Varying an antibody Fv against a Pam3 gp18 domain protein

The target is a cyanophage baseplate Pam3 plug gp18 domain-containing protein from Hyphomicrobiales: MSSYEIPIIDVPYQRLKTFLNGVDVALSLNWNDWLGRWSLDVEIDDETRVAGLRLVPGTDLVAGFNLGIGRLVLVDWAGRGGNPGRADLPSGTFRLISMA

The starting antibody Fv is: VH: QVQLVQSGAEVKKPGASVKVSCKASGYTFTKYDMHWVRQAPGQGLEWMGRIFVVQGIPKYAPRLQDRVTMTRDTSTSTVYMELSSLRSEDTAVYYCARGGGVLKDSLDVWGQGTTVTVSS VL: DVVMTQSPLSLPVTLGQPASISCKSSQSVVQLFGLSSLNWFQQRPGQSPRRLIYKISNRDSGVPDRFSGSGSGTDFTLKISRVEAEDVGVYYCMQELVYTLTFGQGTRLEIK

Numbering runs sequentially along each chain, and binder residues are marked heavy or light. CDR-H2 lies over target E5, P7, I9 and T18, while CDR-H3 reaches target S3, W77 and I97. CDR-L1 covers target V75 to W77, and CDR-L3 meets target E5, S91, G92 and R95. All structures and binding outcomes here are predicted, not measured. Each variant is made from the best design so far, the incumbent, and compared with it.

The swap heavy F52->H changes a ring that rests on target E5 and P7. The variant's engagement with the target likely fades sharply, and the incumbent stays. No reliable pose emerges, so it is only an inference that the smaller, more polar histidine covers the proline poorly.

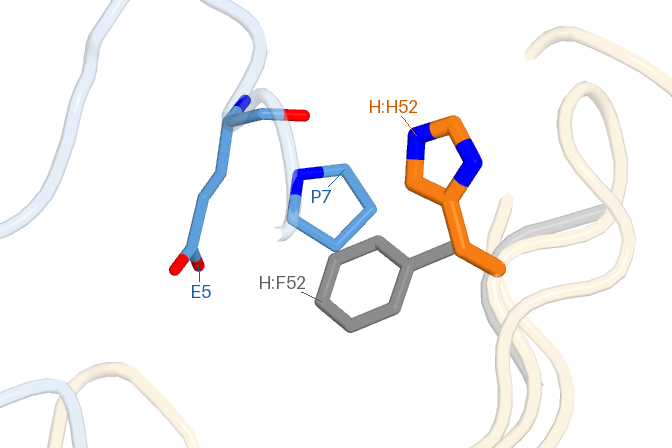
Heavy F52->H is laid onto the earlier pose beside target E5 and P7, with the old side chain gray, the new one orange and target residues blue. Each close-up shows one of several predicted models, with close polar atoms joined by dashes; the text goes by what most predictions agree on, which may be fewer bonds.

Light E96->K and light V98->P together alter a salt bridge to target R95 and a contact with target G92. The pair may render the binder far less potent than the incumbent, and is dropped. Light K96 finds no lasting partner, and light Y99 loses its packing on target E5, although light P98 meets target W77 and makes a backbone hydrogen bond to R95. Repulsion between lysine and arginine is plausible, but proline could also distort the loop.

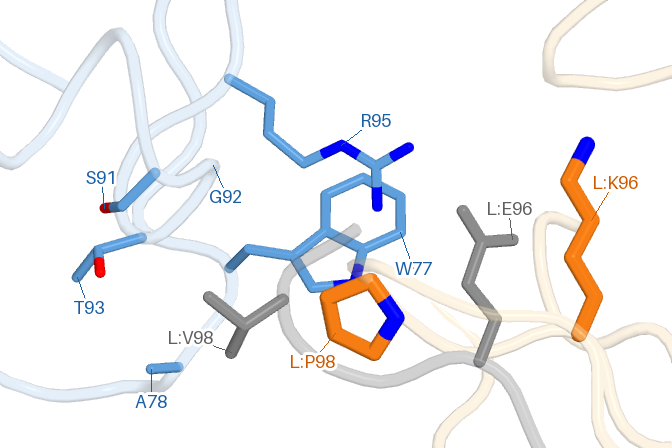
Light E96->K and V98->P are shown with target W77, G92, R95 and their neighbors.

Heavy K31->R replaces a CDR-H1 lysine that grazes target Y4. Carrying it, the complex appears about as stable as the incumbent, which is retained. Arginine also just grazes Y4, while light Q31 picks up target W77. Keeping the same charge at the rim probably changes little.

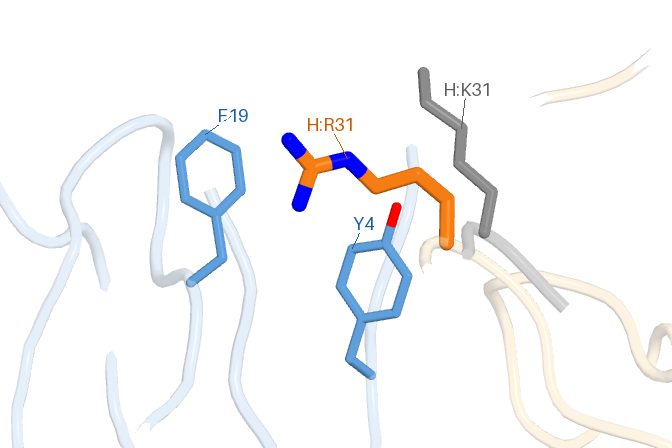
Heavy K31->R is shown with target Y4 and F19.

Heavy K59->T exchanges a lysine that hydrogen bonds to the backbone of target I8 and P90. Engagement likely falls steeply, so lysine stays. The variant cannot be placed with confidence, but threonine is presumably too short to reach the carbonyl oxygens that a lysine amine can.

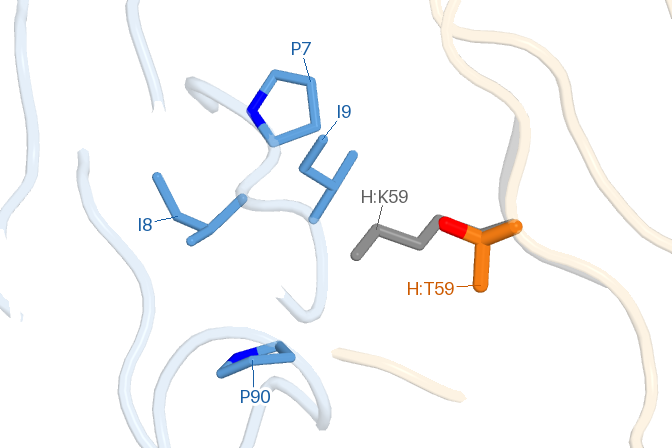
Heavy K59->T is laid onto the earlier pose beside target P7, I8, I9 and P90.

Light L32->Y changes a leucine lying against target V75 and D76. It may make the binder more potent, and the variant becomes the incumbent. Tyrosine keeps the V75 contact, and its backbone bonds to that of target W77. Light Q31 and L97 now pack against target W77 and A78 respectively, and light Y99 pairs backbones with target S91. The benefit may come from reseating both light loops.

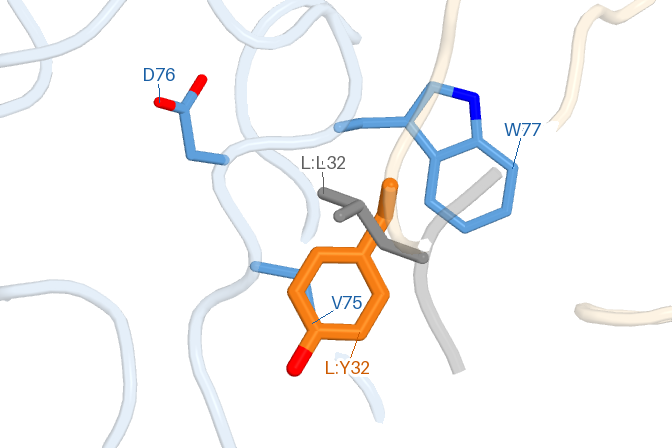
Light L32->Y is shown with target V75, D76 and W77.

Light V98->E replaces a valine that now only brushes target S91, T93 and R95. The complex appears as stable as the incumbent, and valine is kept. Glutamate packs against S91 and hydrogen bonds to T93, with a backbone bond to R95. These bonds may merely repay the cost of taking water away from a charged group.

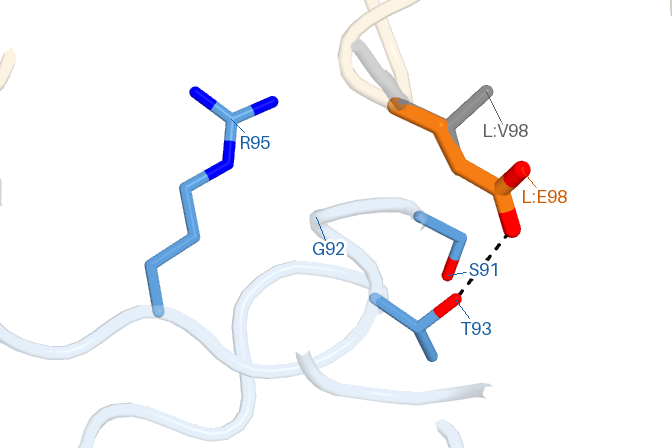
Light V98->E is shown with target S91, G92, T93 and R95.

Heavy K31->L alters a lysine with no persistent target contact in the incumbent. Engagement likely remains steady, and the swap is set aside. Leucine only skims target S2 and Y4. Since lysine, arginine and leucine fare alike, the position seems peripheral.

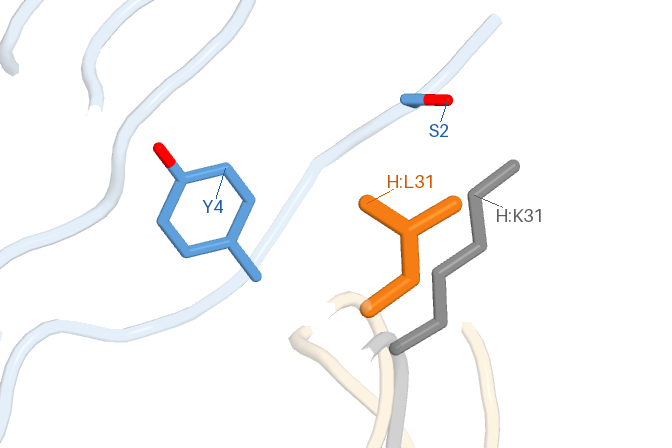
Heavy K31->L is shown with target S2 and Y4.

Heavy Q55->L replaces a glutamine that rests on target P7 and hydrogen bonds to T18. The swap may render the binder more potent than the incumbent, and is carried forward. Leucine settles on target I6, heavy V54 gains target Y4, and heavy L103 gains target V75 and W77. Some packing lapses, including heavy I57 on target I9 and light Y32 on target V75. A better hydrophobic fit plausibly outweighs these losses and the missing hydrogen bond.

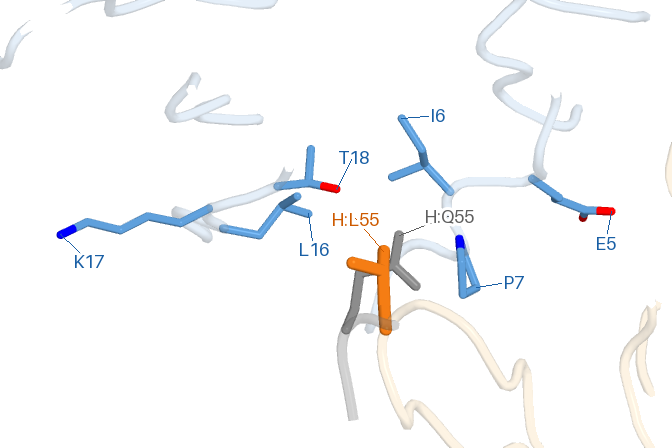
Heavy Q55->L is shown with target I6, P7, T18 and their neighbors.

Heavy D105->P and light S36->A change residues that have no steady hold on the target in the incumbent. Carrying both, the complex appears more stable, and this variant takes over. Light A36 packs against target W77 and pairs backbones with it, while light V98 loses a backbone bond to target R95. Heavy P105 has no lasting target contact. Alanine may suit the tryptophan and proline may stiffen CDR-H3, but their contributions cannot be separated.

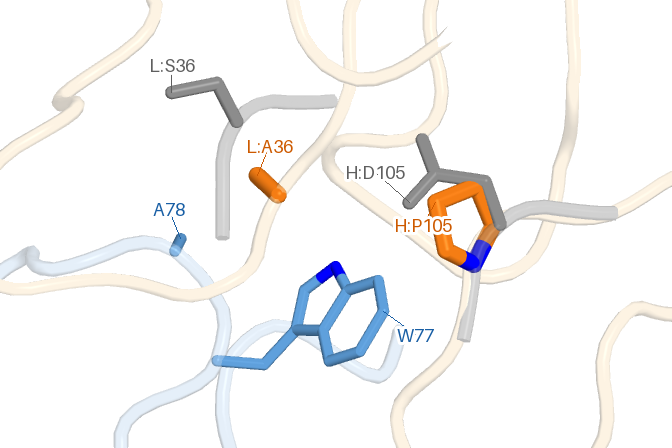
Light S36->A and heavy D105->P are shown with target W77 and A78, the old binder laid onto the new pose.

Heavy T30->E comes with light L35->V. The threonine grazes target M1, while the leucine packs against target W77 and bonds to its backbone. The variant's engagement likely fades, and neither swap is kept. Neither new residue holds a steady contact, and packing on target Y4, I97 and S91 is lost by heavy L55, heavy L103 and light V98 respectively. The short, beta-branched valine may fit W77 poorly, though the glutamate could share the blame.

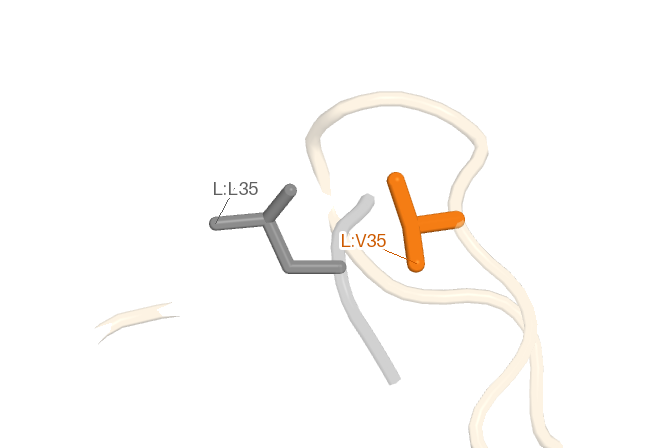
Light L35->V is shown with the old binder laid onto the new pose and no target residue near enough to draw.

Light L97->K changes a leucine loosely bordering target W77, A78, G92, T93 and R95. It may leave the binder far less potent, so the incumbent stands. Lysine packs against A78, and contacts shift in both chains: light F33 gains target V75, for example, while heavy L103 loses it and light V30 leaves target G79. A positive charge between nonpolar residues and target R95 is a likely liability.

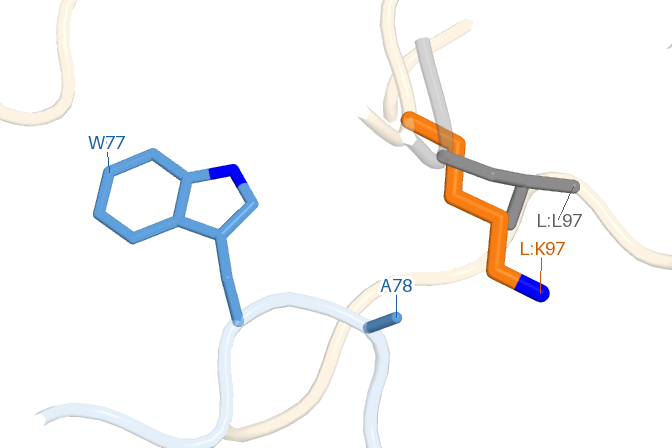
Light L97->K is shown with target W77 and A78.

Heavy V102->L enlarges a residue seated against target S3, Y4 and I97. The complex appears less stable than the incumbent, and valine remains. Leucine trades Y4 for target W77, and neighboring heavy L103 loses target V75 and I97. The light chain gains some contacts, but the extra bulk probably disturbs the fit of CDR-H3.

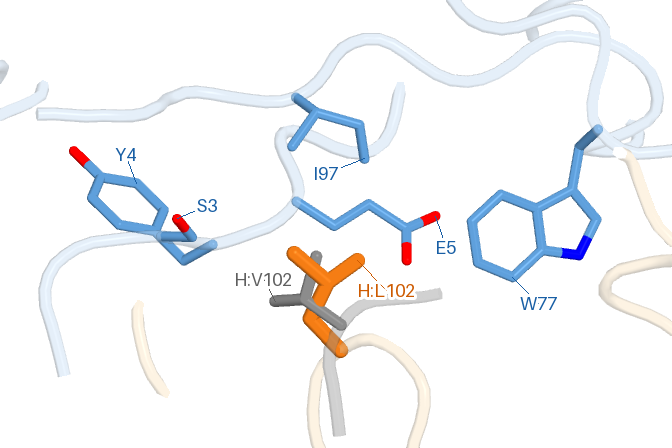
Heavy V102->L is shown with target S3, Y4, E5, W77 and I97.

Heavy F52->W enlarges the ring lying on target E5 and P7. Engagement likely weakens greatly, and the swap is discarded. Tryptophan touches the same residues, but heavy K59 loses its bond to target I8, light L35 its backbone bond to target W77, and light V30 its contact with target G79. The larger ring may shift the whole Fv. Together with the histidine variant, this suggests a site matched to phenylalanine in size and polarity.

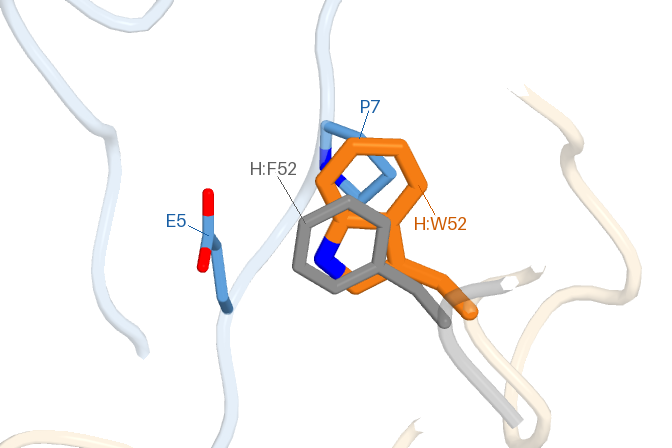
Heavy F52->W is shown with target E5 and P7.

Heavy K104->H replaces a lysine at the edge of target W77. It may leave the binder about equally potent, and the incumbent is unchanged. Histidine makes the same glancing contact, so neither side chain seems to contribute much.

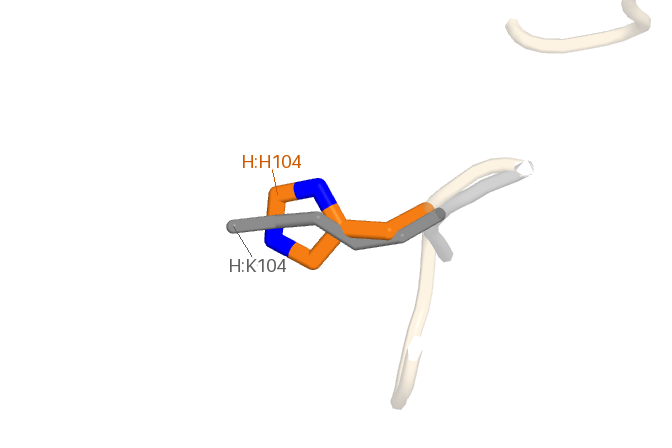
Heavy K104->H is shown with no target residue near enough to draw.

Heavy V54->Q changes a valine lying against target M1 and Y4. The complex appears as stable as the incumbent, which keeps its place. Glutamine holds Y4 but releases M1, suggesting that the contact with the target's first residue matters little.

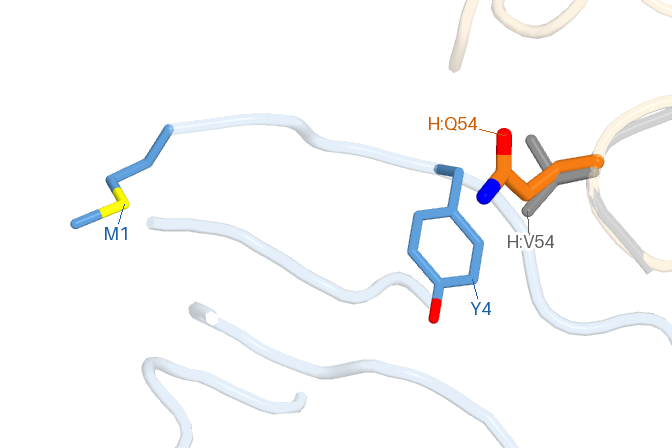
Heavy V54->Q is shown with target M1 and Y4.

The best design overall carries heavy Q55->L and D105->P with light L32->Y and S36->A. It is predicted to bind far better than the start, through a confidently modelled interface. Its sequence is: VH: QVQLVQSGAEVKKPGASVKVSCKASGYTFTKYDMHWVRQAPGQGLEWMGRIFVVLGIPKYAPRLQDRVTMTRDTSTSTVYMELSSLRSEDTAVYYCARGGGVLKPSLDVWGQGTTVTVSS VL: DVVMTQSPLSLPVTLGQPASISCKSSQSVVQYFGLASLNWFQQRPGQSPRRLIYKISNRDSGVPDRFSGSGSGTDFTLKISRVEAEDVGVYYCMQELVYTLTFGQGTRLEIK

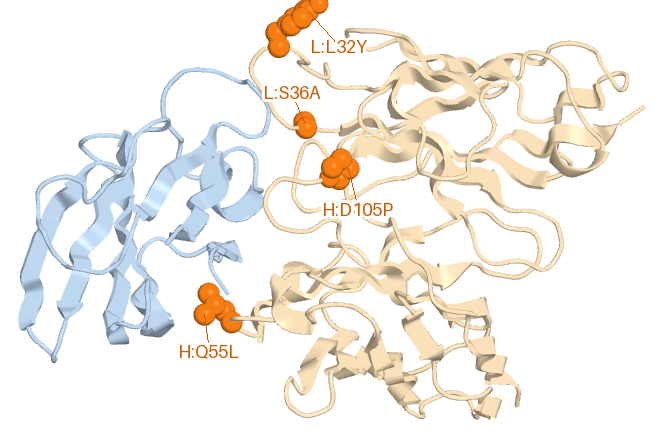
The final complex is shown with the target pale blue, the binder pale orange and side chains that differ from the start as orange spheres.

The predictions favor closely fitted, mostly nonpolar side chains along the target's N-terminal segment: phenylalanine at heavy 52 over E5 and P7, leucine at heavy 55 against Y4 and I6, and a compact valine at heavy 102 against S3, Y4 and I97. Heavy 59 is best served by a long hydrogen bond donor, lysine, reaching the backbone of target I8 and P90.

Around target W77, they favor nonpolar packing from heavy L103, light L35 and light A36, with backbone hydrogen bonds from the latter two. Light E96 also lies against W77 in the final model, without its initial salt bridge. Light Y99, never varied, spans target E5, P7, P90 to G92 and R95. Tyrosine is preferred to leucine at light 32 despite having no firm final contact, while heavy P105 and light A36 are supported only as a pair.

Heavy 31, 54 and 104 tolerate the swaps tried, as light 98 tolerates glutamate. The predictions argue against extra bulk at heavy 52 or 102, histidine at heavy 52, a short side chain at heavy 59 and lysine at light 97. They also disfavor light K96 combined with light P98, and light V35 combined with heavy E30.